# A nanobody against a sigma-70 region 4 domain protein

The target is an RNA polymerase sigma factor 70 region 4 type 2 domain-containing protein from unclassified Chloroflexota, and the binder is a 125-residue nanobody. All structures are computed, and each outcome reflects how a structure predictor scores the interface, with nothing measured.

Target sequence: MSAYVREAYRLTDRDLVRAAQAGDEHALDALLRALADELLPLASALAGASADADVLVGDTLSRVYERLTDLREPGAASGWARRVLVRRFIDGRRWSLRRPTYRLDAVTVAAELGTRPELIDLRDAVRDLRREDRALLVLHYWQGLSIAECARELGVPDGTAKSRLAKALERLRRRLGEADR

Starting nanobody: DVQLVESGGGLVQPGGSLRLSCAASGRSFVIYGMGWFRQAPGKEREFVVAISLTTTYNDAVSLEGRFTISRDNAKNTVYLQINSLRPEDTAVYYCASGFIGRIRRPGVPGDYQYWGQGTLVTVSS

Modelled complex:
């Protein structure tokens, strides 16, 4: 994708955000739909189960909806929404209180989104990590953030993020190596 | 806020099928979970099915898999497909909505913020 094409997409995104901030109903709905599509893969990687991913994205979009006019730089909307989602996930001990009261027959239509069956072993190993370590791995390896960027999003010093990443990788190697035996 | 309008109810024979629609108006449809409830005369409102972004919630054992919810975000509409209709399915069917992040118990009416006026389904021999 050429730099010109990427820049055109960014200008469109900025115009959409500005229109939504100004109260345009259609722009707001389009923005929230675009953010949902963007956030669902990340939420699935973090939360694992599709019901938990849905709740995480829904809570994030509700906060974006409430605070969109506070966003000073329209071009930062996607990064801002991602940061909100990650913070909500890390605080997620509260999410255990949101378990459905009914037995779930999860007829999931997430075949286009989230983790595919061919990655089940890795997904299970990542799911067993502490929430902070899982967020760090997902942000760094799947979202492409530098360690410094991850540290800022997690609210920890750079050295702490680096050491946590190394430990998380070692735990993954051990678990995946054991599964191969 | 959000307005919900159900349609598609009517008189059907046992064994038939029916598709109900719930059109939502207002902005931010994507951040709302949607549910279907029903209320037979003289009975309490009862949970049928619900849907969030991608996940559905139902009691397939109790309803024997006869009720299916789907969602069309482009049309801001949810659907309830009812198959193998029985006289016991006679009820007013209500569409309900609330923020996905705040519906903790999809089967509990009190967790939903907005309700439609209902559409009557009558199953008679």
């Amino acid at each position: 994708m050429s730099a010109y094409v990427r820049e055109a997409y960014r200008l469109t995104d900025r115009d959409l955000v500005r229109a939504a901030q100004a109260g345009d109903e259609h722009a707001l709905d389009a923005l929230l739909r675009a953010l949902a599509d963007e956030l669902l893969p990340l939420a699935s990687a973090l939360a694992g189960a599709s019901a938990d991913a849905d709740v995480l994205v829904g809570d994030t979009l509700s906060r974006v909806y409430e605070r969109l006019t506070d966003l000073r730089e329209p071009g930062a909307a996607s990064g801002w929404a991602r940061r909100v989602l990650v913070r909500r996930f890390i605080d997620g001990r509260r999410w255990s209180l949101r378990r459905p009261t009914y037995r779930l027959d999860a007829v999931t239509v997430a075949a286009e989104l989230g983790t595919r069956p061919e990655l089940i072993d890795l997904r299970d190993a990542v799911r067993d990590l502490r929430r902070e370590d899982r967020a760090l791995l997902v942000l760094h390896y799947w979202q492409g953030l530098s360690i410094a960027e991850c540290a800022r999003e997690l609210g920890v010093p750079d050295g702490t993020a680096k050491s946590r990443l190394a430990k998380a990788l070692e735990r993954l190697r051990r678990r995946l190596g054991e599964a191969d035996r | 806020d959000v307005q919900l309008v159900e349609s598609g109810g009517g008189l059907v024979q046992p064994g038939g099928s029916l598709r109900l629609s719930c059109a939502a108006s207002g902005r931010s449809f994507v951040i709302y979970g949607m549910g279907w409830f029903r209320q037979a005369p003289g009975k309490e409102r009862e949970f049928v099915v619900a849907i969030s972004l991608t996940t559905t919630y139902n009691d397939a054992v109790s309803l024997e898999g006869r009720f299916t919810i789907s969602r069309d975000n482009a049309k801001n509409t949810v659907y309830l497909q009812i198959n193998s209709l029985r006289p016991e399915d006679t009820a007013v069917y209500y569409c309900a909505s609330g923020f996905i992040g705040r519906i903790r118990r999809p089967g509990v009416p009190g967790d939903y913020q907005y309700w439609g006026q209902g559409t009557l389904v009558t199953v008679s021999s």

Numbering is sequential along each chain, without an antibody scheme. In the starting model, CDR1 residues Arg27, Ser28, Val30 and Ile31 lie across a helical face formed by target Glu25, Leu32, Arg33, Leu61 and Tyr65. CDR2 residues Ser52 through Thr55 all hydrogen-bond to target Asp54, while CDR3 Ile100 rests on target Gly58.

Mutations always refer to the binder. Each variant is built on and compared with the incumbent, the best design so far.

## The three loops on the helical face

I31T/L53I/R104K is inferior to the start by the score. Ile31 had packed against target Leu61 and Tyr65, Leu53 against target Asp54 and Val57, and CDR3 Arg104 had only grazed the target. Threonine offers less nonpolar surface and isoleucine moves a branch toward the backbone, but the variant has no reliable pose in which to check either effect.

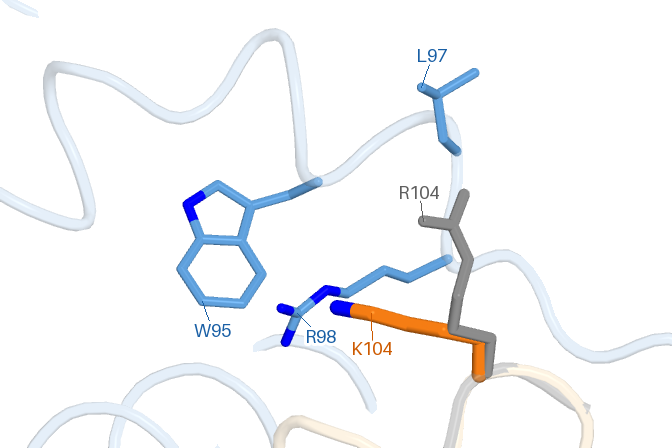
R104K near target Trp95, Leu97 and Arg98, overlaid on the earlier pose, with the old side chain gray, the new one orange and target residues blue. These views use one predicted model apiece and draw its polar contacts as dashes; the text counts only contacts that most of the models share.

T56E/I100L/G101M also scores as inferior. Ile100 had sat on target Gly58, while Thr56 in CDR2 and Gly101 in CDR3 had made only glancing contact. The model cannot place this variant confidently, so the added charge and the two CDR3 changes cannot be told apart.

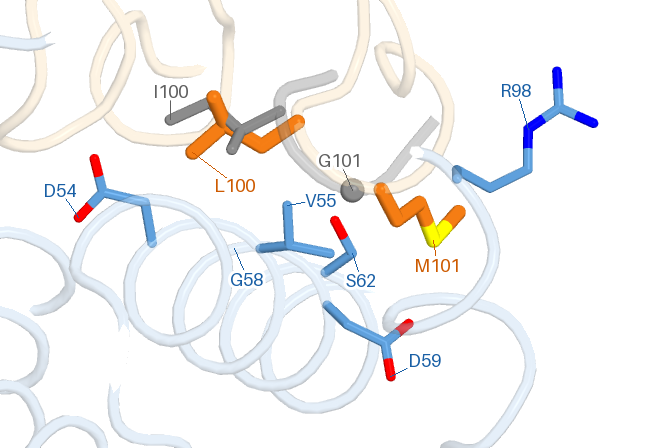
G101M and I100L with target Asp54, Val55, Gly58, Asp59 and Ser62.

I31L/G33L/F99H is superior by the score and becomes the incumbent. Leu31 keeps target Leu61 but trades Tyr65 for Gly58, whose lack of a side chain may leave room for leucine's forked tip. Binder Leu33 makes no steady contact, and His99 brushes target Ser62 as phenylalanine did. Elsewhere, the Ser28 backbone gains a hydrogen bond to target Asp29, Thr54 packs on target Leu40, and Ile100 reaches target Val55, while framework Asn73 loses its bond to target Arg33. The loops appear to settle better, though no single mutation can take the credit.

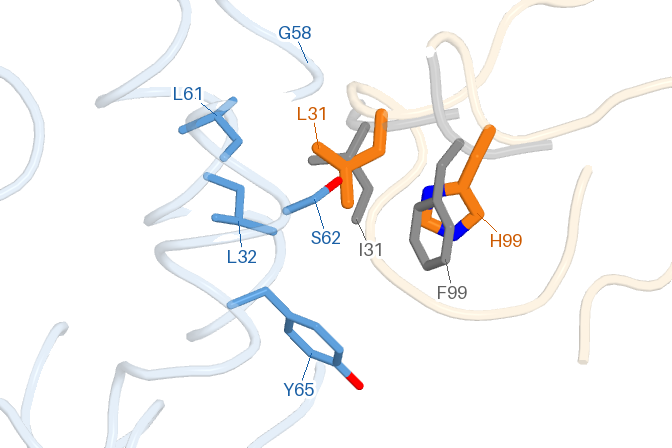
I31L and F99H with target Leu32, Gly58, Leu61, Ser62 and Tyr65.

## CDR2 around target Asp54

By the score, T56I/Y57T/G107Q is far inferior. Binder Tyr57 had packed on target Ala51, whereas the smaller threonine meets target Pro100 in a shifted pose. Ile56 and CDR3 Gln107 remain marginal, like the residues they replace. Hydrogen bonds from binder Ser28 to target Asp29 and from Thr55 to target Ser50 disappear, suggesting a disturbance well beyond the mutated sites.

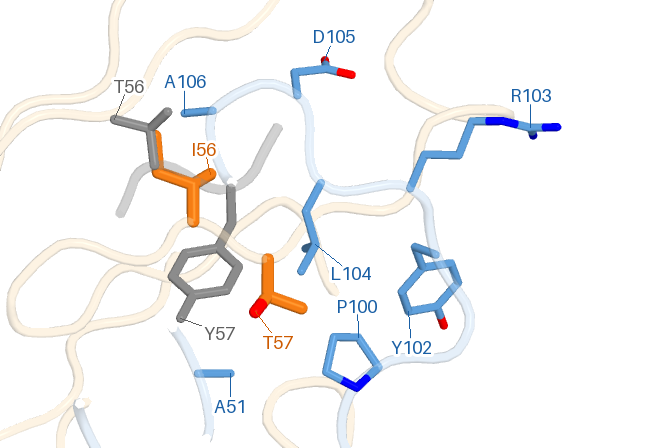
Y57T and T56I with target Ala51, Pro100, Tyr102, Leu104 and Asp105.

T54Y/G101S comes out far inferior as well. Thr54 had bonded to target Asp54 through both backbone and hydroxyl. Tyrosine packs more widely, on target Ala36, Leu40, Asp54 and Val57, but makes neither bond, and neighboring Leu53 loses target Val57 while Thr55 loses its side-chain bond to target Ser50. Ser101 has no steady contact, just as glycine had none. The ring's extra surface seems a poor exchange for a closely fitted polar network.

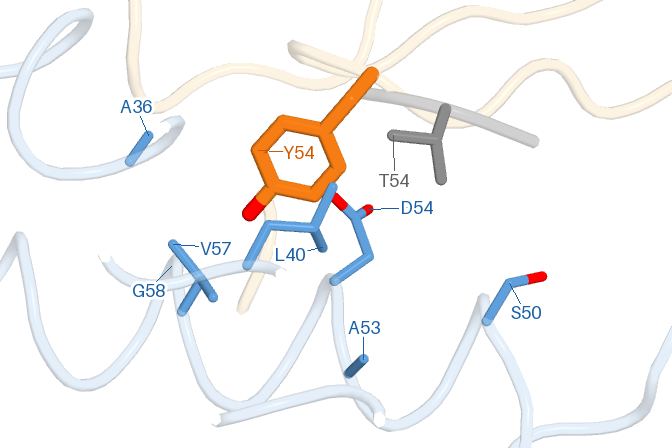
T54Y with target Ala36, Leu40, Ser50, Asp54 and Val57.

T54Y/T55H/Y57V scores far below the incumbent. It replaces both threonines that bond to target Asp54 and shortens the side chain lying on target Ala51. Thr55 had also bonded to target Ser50 and the backbone of Ser50 and Ala51, a short-range arrangement that histidine is unlikely to reproduce. No dependable pose emerges.

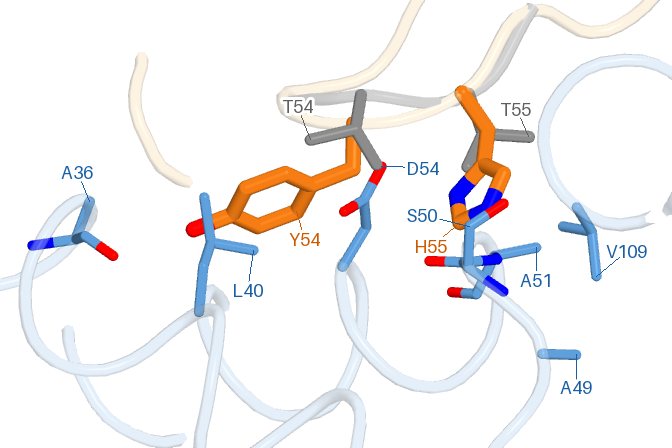
T55H and T54Y, overlaid on the earlier pose, with target Leu40, Ser50, Ala51 and Asp54.

## CDR1 position 31 together with CDR2

L31Y/T54V is far inferior by the score. Valine has roughly threonine's shape but lacks the hydroxyl that bonded to target Asp54, and tyrosine puts a large ring where Leu31 fitted against target Gly58 and Leu61. Either could matter, and the pose is too uncertain to say.

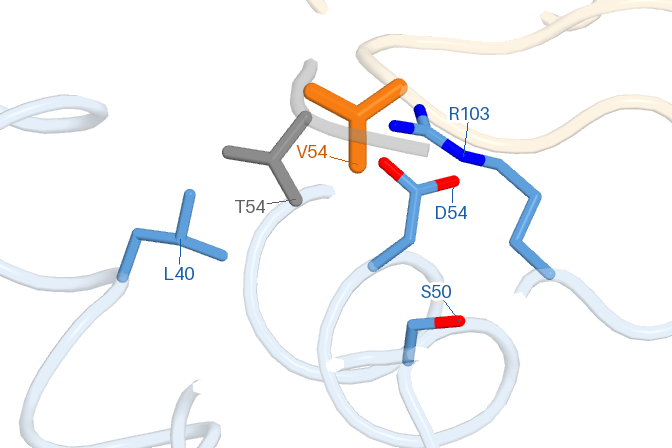
T54V with target Leu40, Ser50, Asp54 and Arg103.

With L31H/T54V, the score is again far inferior. A smaller, more polar ring at position 31 still yields no trustworthy pose. The missing Thr54 hydroxyl is a plausible shared cause, but both variants also give up leucine's packing.

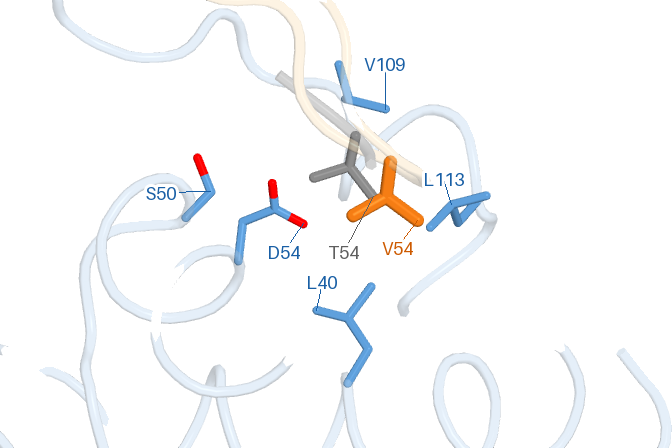
T54V with target Leu40, Ser50, Asp54, Val109 and Leu113.

The score rates L31I/L53F/R105S far inferior. Leu53 had packed on target Asp54 and Val57, with a backbone bond to Asp54. Phenylalanine instead lies on target Ala36 as the pose shifts, and binder Thr54 leaves target Leu40. The restored Ile31 touches target Leu32, Leu61 and Tyr65, while CDR3 position 105 goes from no steady contact to a faint one. New bonds appear from binder Ser28 to target Asp29 and from Tyr57 to target Asp54, yet the ring may simply be too bulky for leucine's site.

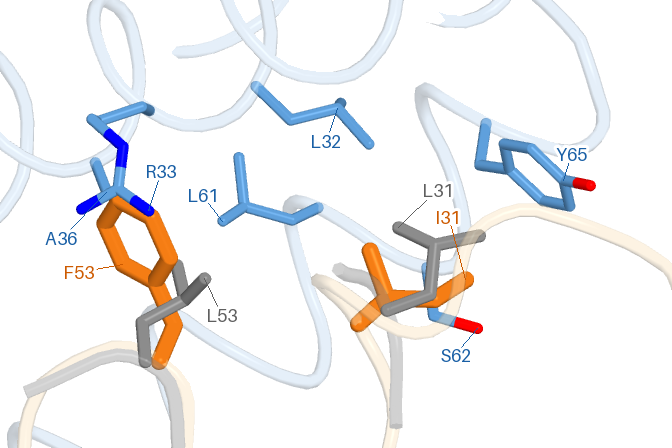
L53F and L31I with target Leu32, Arg33, Ala36, Leu61 and Tyr65, the old binder overlaid on the new pose.

L31I/L53D/G107A likewise proves far inferior, and its placement is unresolved. Aspartate puts a negative charge where leucine lay against acidic target Asp54 and nonpolar Val57, an unfavorable pairing on both counts. The variant also undoes Leu31 and adds a methyl group where binder Gly107 skimmed target Tyr102, so the charge is only a suspect.

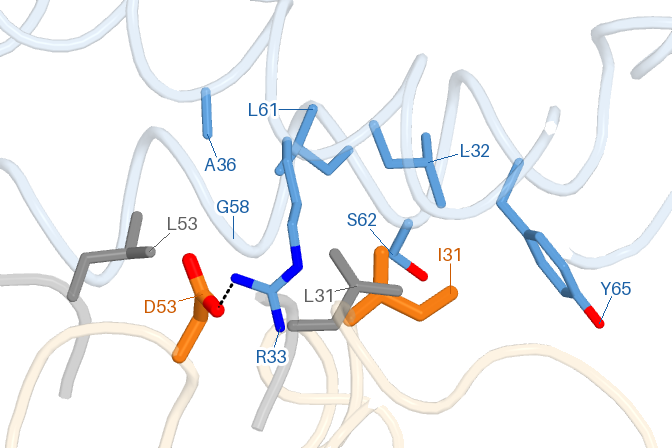
L31I and L53D with target Leu32, Arg33, Ala36, Gly58, Leu61 and Tyr65.

## CDR1 and CDR3 on either side of CDR2

F29D/T55E/I100R is far inferior by the score. Binder Phe29 had hardly touched the target, and its replacement forms a salt bridge with target Arg33. Arg100 keeps isoleucine's packing on target Val55 and Gly58 and adds a salt bridge to target Asp54. Glu55, however, only packs on target Ser50 and Asp54, with none of threonine's hydrogen bonds. The pose shifts, and the backbone bonds of binder Ser28 and Leu53 are lost. The new charge pairs apparently cannot make up for this disruption.

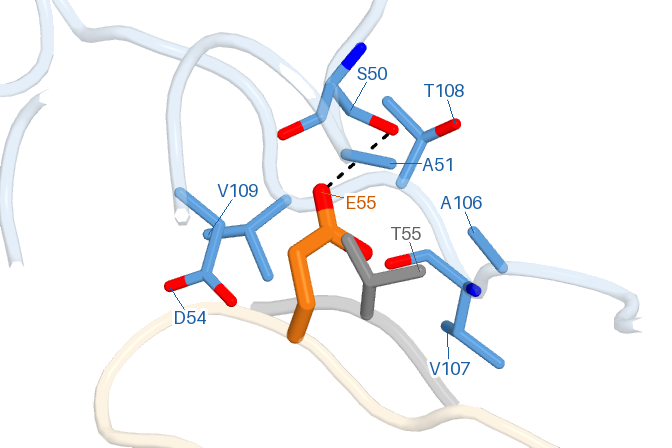
T55E with target Ser50, Ala51, Asp54, Ala106 and Val107.

S28T/G101M earns a superior score and takes over as incumbent, retaining I31L/G33L/F99H. Thr28 keeps the backbone bond to target Asp29 and, with its extra methyl group, packs on target Leu32 and Tyr65. Where Gly101 had no steady contact, methionine's flexible chain reaches target Val55, Asp59 and Trp95. Both mutations add packing while preserving the CDR2 network, so either may contribute. G101M also appeared in the inferior T56E/I100L/G101M, which suggests that its companions or the background matter.

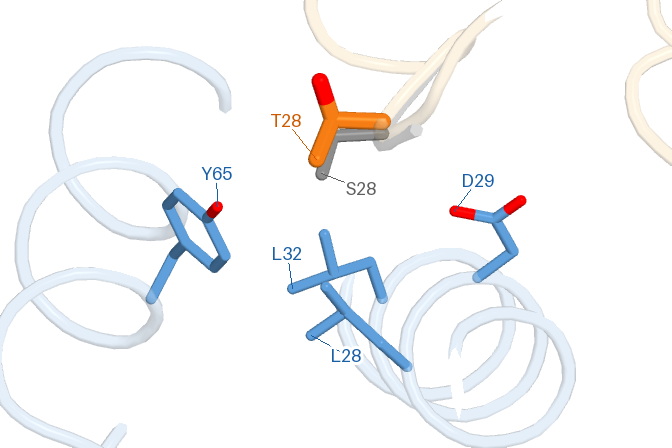
S28T with target Leu28, Asp29, Leu32 and Tyr65.

Against this incumbent, R27H/V30A/L53Y scores as far inferior. Arg27 had formed a salt bridge with target Glu25 and a hydrogen bond to Tyr65, and Val30 had packed on target Leu32 and Arg33. Histidine is shorter and mostly neutral, alanine covers less surface, and tyrosine brings another ring to Leu53's site. With no credible pose, these remain possible explanations.

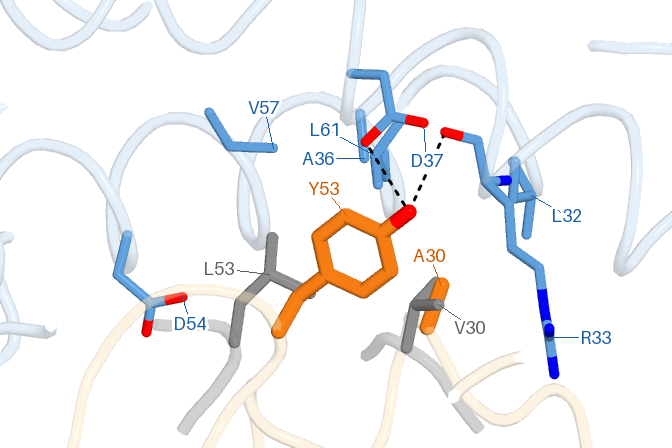
L53Y and V30A with target Leu32, Arg33, Ala36, Asp54, Val57 and Leu61.

T56I/M101G/D111E is inferior by the score. Returning to glycine gives up Met101's packing, leaving only a light touch on target Val55. Ile56 preserves the backbone bond that Thr56 makes with target Val107 in the incumbent and adds packing on target Val109. CDR3 position 111 has no steady contact either way. Binder Thr54, Tyr57 and Ile100 also gain contacts, so the loss of methionine is the likeliest explanation, though it is not isolated.

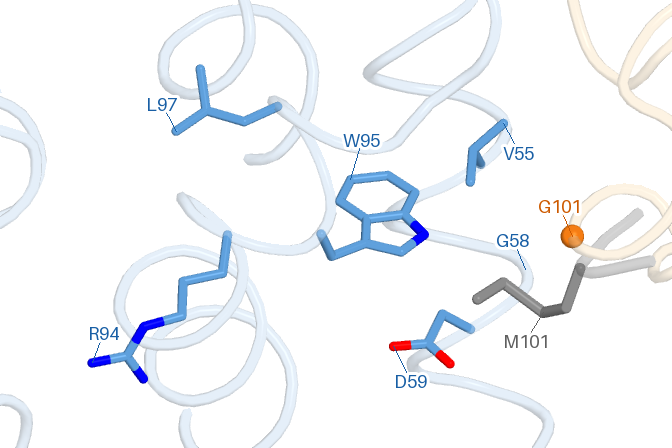
M101G with target Val55, Gly58, Asp59, Arg94 and Trp95.

For T28P/S52D, the score is far inferior. Proline, which has no backbone NH to donate, keeps target Tyr65 but loses the bond to target Asp29 and the packing on Leu32. Ser52 had bonded to target Asp54, whereas aspartate makes no steady contact, perhaps because like charges repel. The pose shifts: Leu31 gains target Leu32, but Arg27, Leu53 and Tyr57 each lose packing.

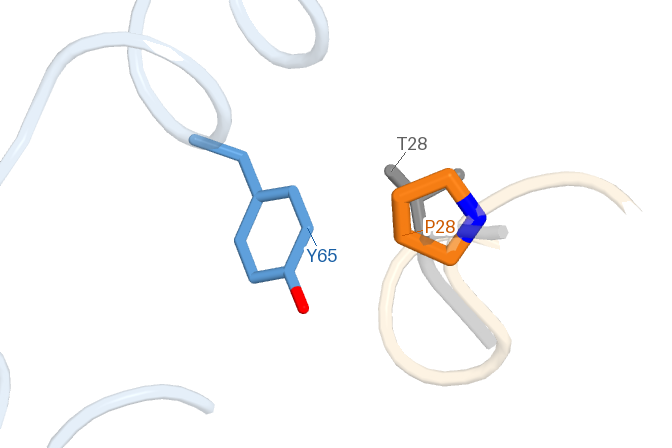
T28P with target Tyr65, the old binder overlaid on the new pose.

L53R/M101W ranks far inferior, with no pose the model trusts. Arginine might seem to suit target Asp54, but it replaces the compact leucine that also covered target Val57. Tryptophan is broader and stiffer than the methionine lying against target Val55, Asp59 and Trp95. Crowding at either site is possible.

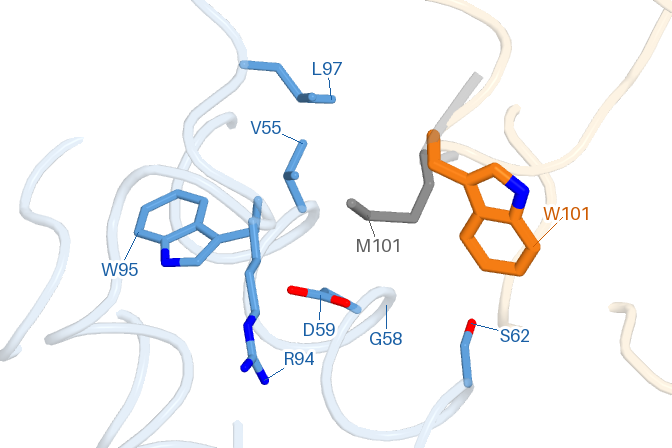
M101W, overlaid on the earlier pose, with target Val55, Gly58, Asp59 and Trp95.

R27H/T54Y/R105L is far inferior by the score. His27 holds none of arginine's contacts with target Glu25 and Tyr65. Tyr54 keeps target Leu40 and the backbone bond to target Asp54, but its side chain now bonds to target Asp37 instead of Asp54. Binder position 105 stays peripheral. Thr28 loses target Asp29 and Leu32, and Leu53 loses its backbone bond, suggesting that both CDR1 and CDR2 are loosened.

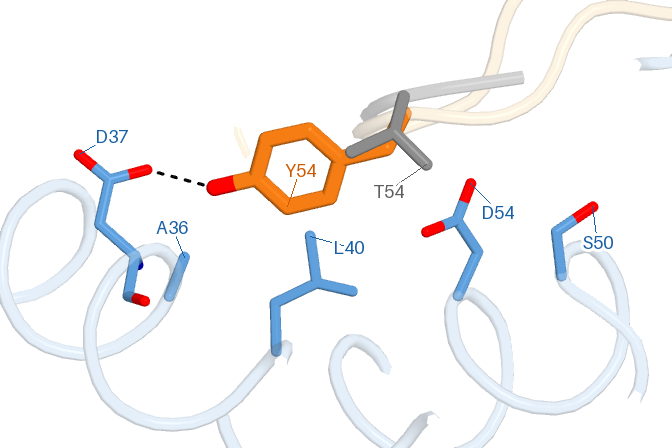
T54Y with target Ala36, Asp37, Leu40, Ser50 and Asp54.

## What the target wants from a binder

The best design carries S28T/I31L/G33L/F99H/G101M. It is far superior to the start by the score, and its predicted interface is moderately confident.

Final nanobody: DVQLVESGGGLVQPGGSLRLSCAASGRTFVLYLMGWFRQAPGKEREFVVAISLTTTYNDAVSLEGRFTISRDNAKNTVYLQINSLRPEDTAVYYCASGHIMRIRRPGVPGDYQYWGQGTLVTVSS

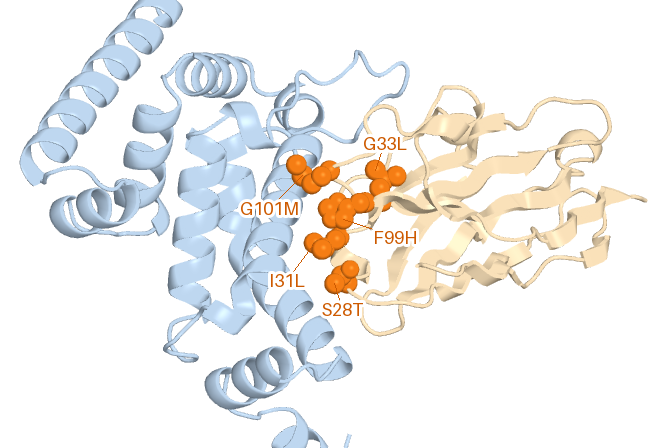
The whole final complex, with the target pale blue, the binder pale orange and side chains that differ from the start as orange spheres.

The predictions favor a compact, uncharged CDR2 around target Asp54. Ser52, Thr54 and Thr55 supply short hydroxyl-bearing side chains, and Leu53 covers target Val57. Every variant altering one of these four is inferior, although each carries more than one mutation. Next to them, Tyr57 packs on target Ala51 and Ala106, and the backbones of Thr56 and Asn58 pair with target Val107 and Asp105.

In CDR1, the predictions favor a long cation at position 27 for target Glu25, and modestly sized side chains at Thr28, Val30 and Leu31 for the patch around target Leu32, Leu61 and Tyr65. In CDR3, they favor aliphatic Ile100 over target Val55 and Gly58, and flexible Met101 reaching target Trp95, with His99 hydrogen-bonding to target Ser62.

The predictions argue against rings at binder positions 53 and 54, acidic residues beside target Asp54, and new salt bridges that come at the cost of CDR2's hydrogen bonds. Predicted binding is best where packing is added around that network while it stays intact.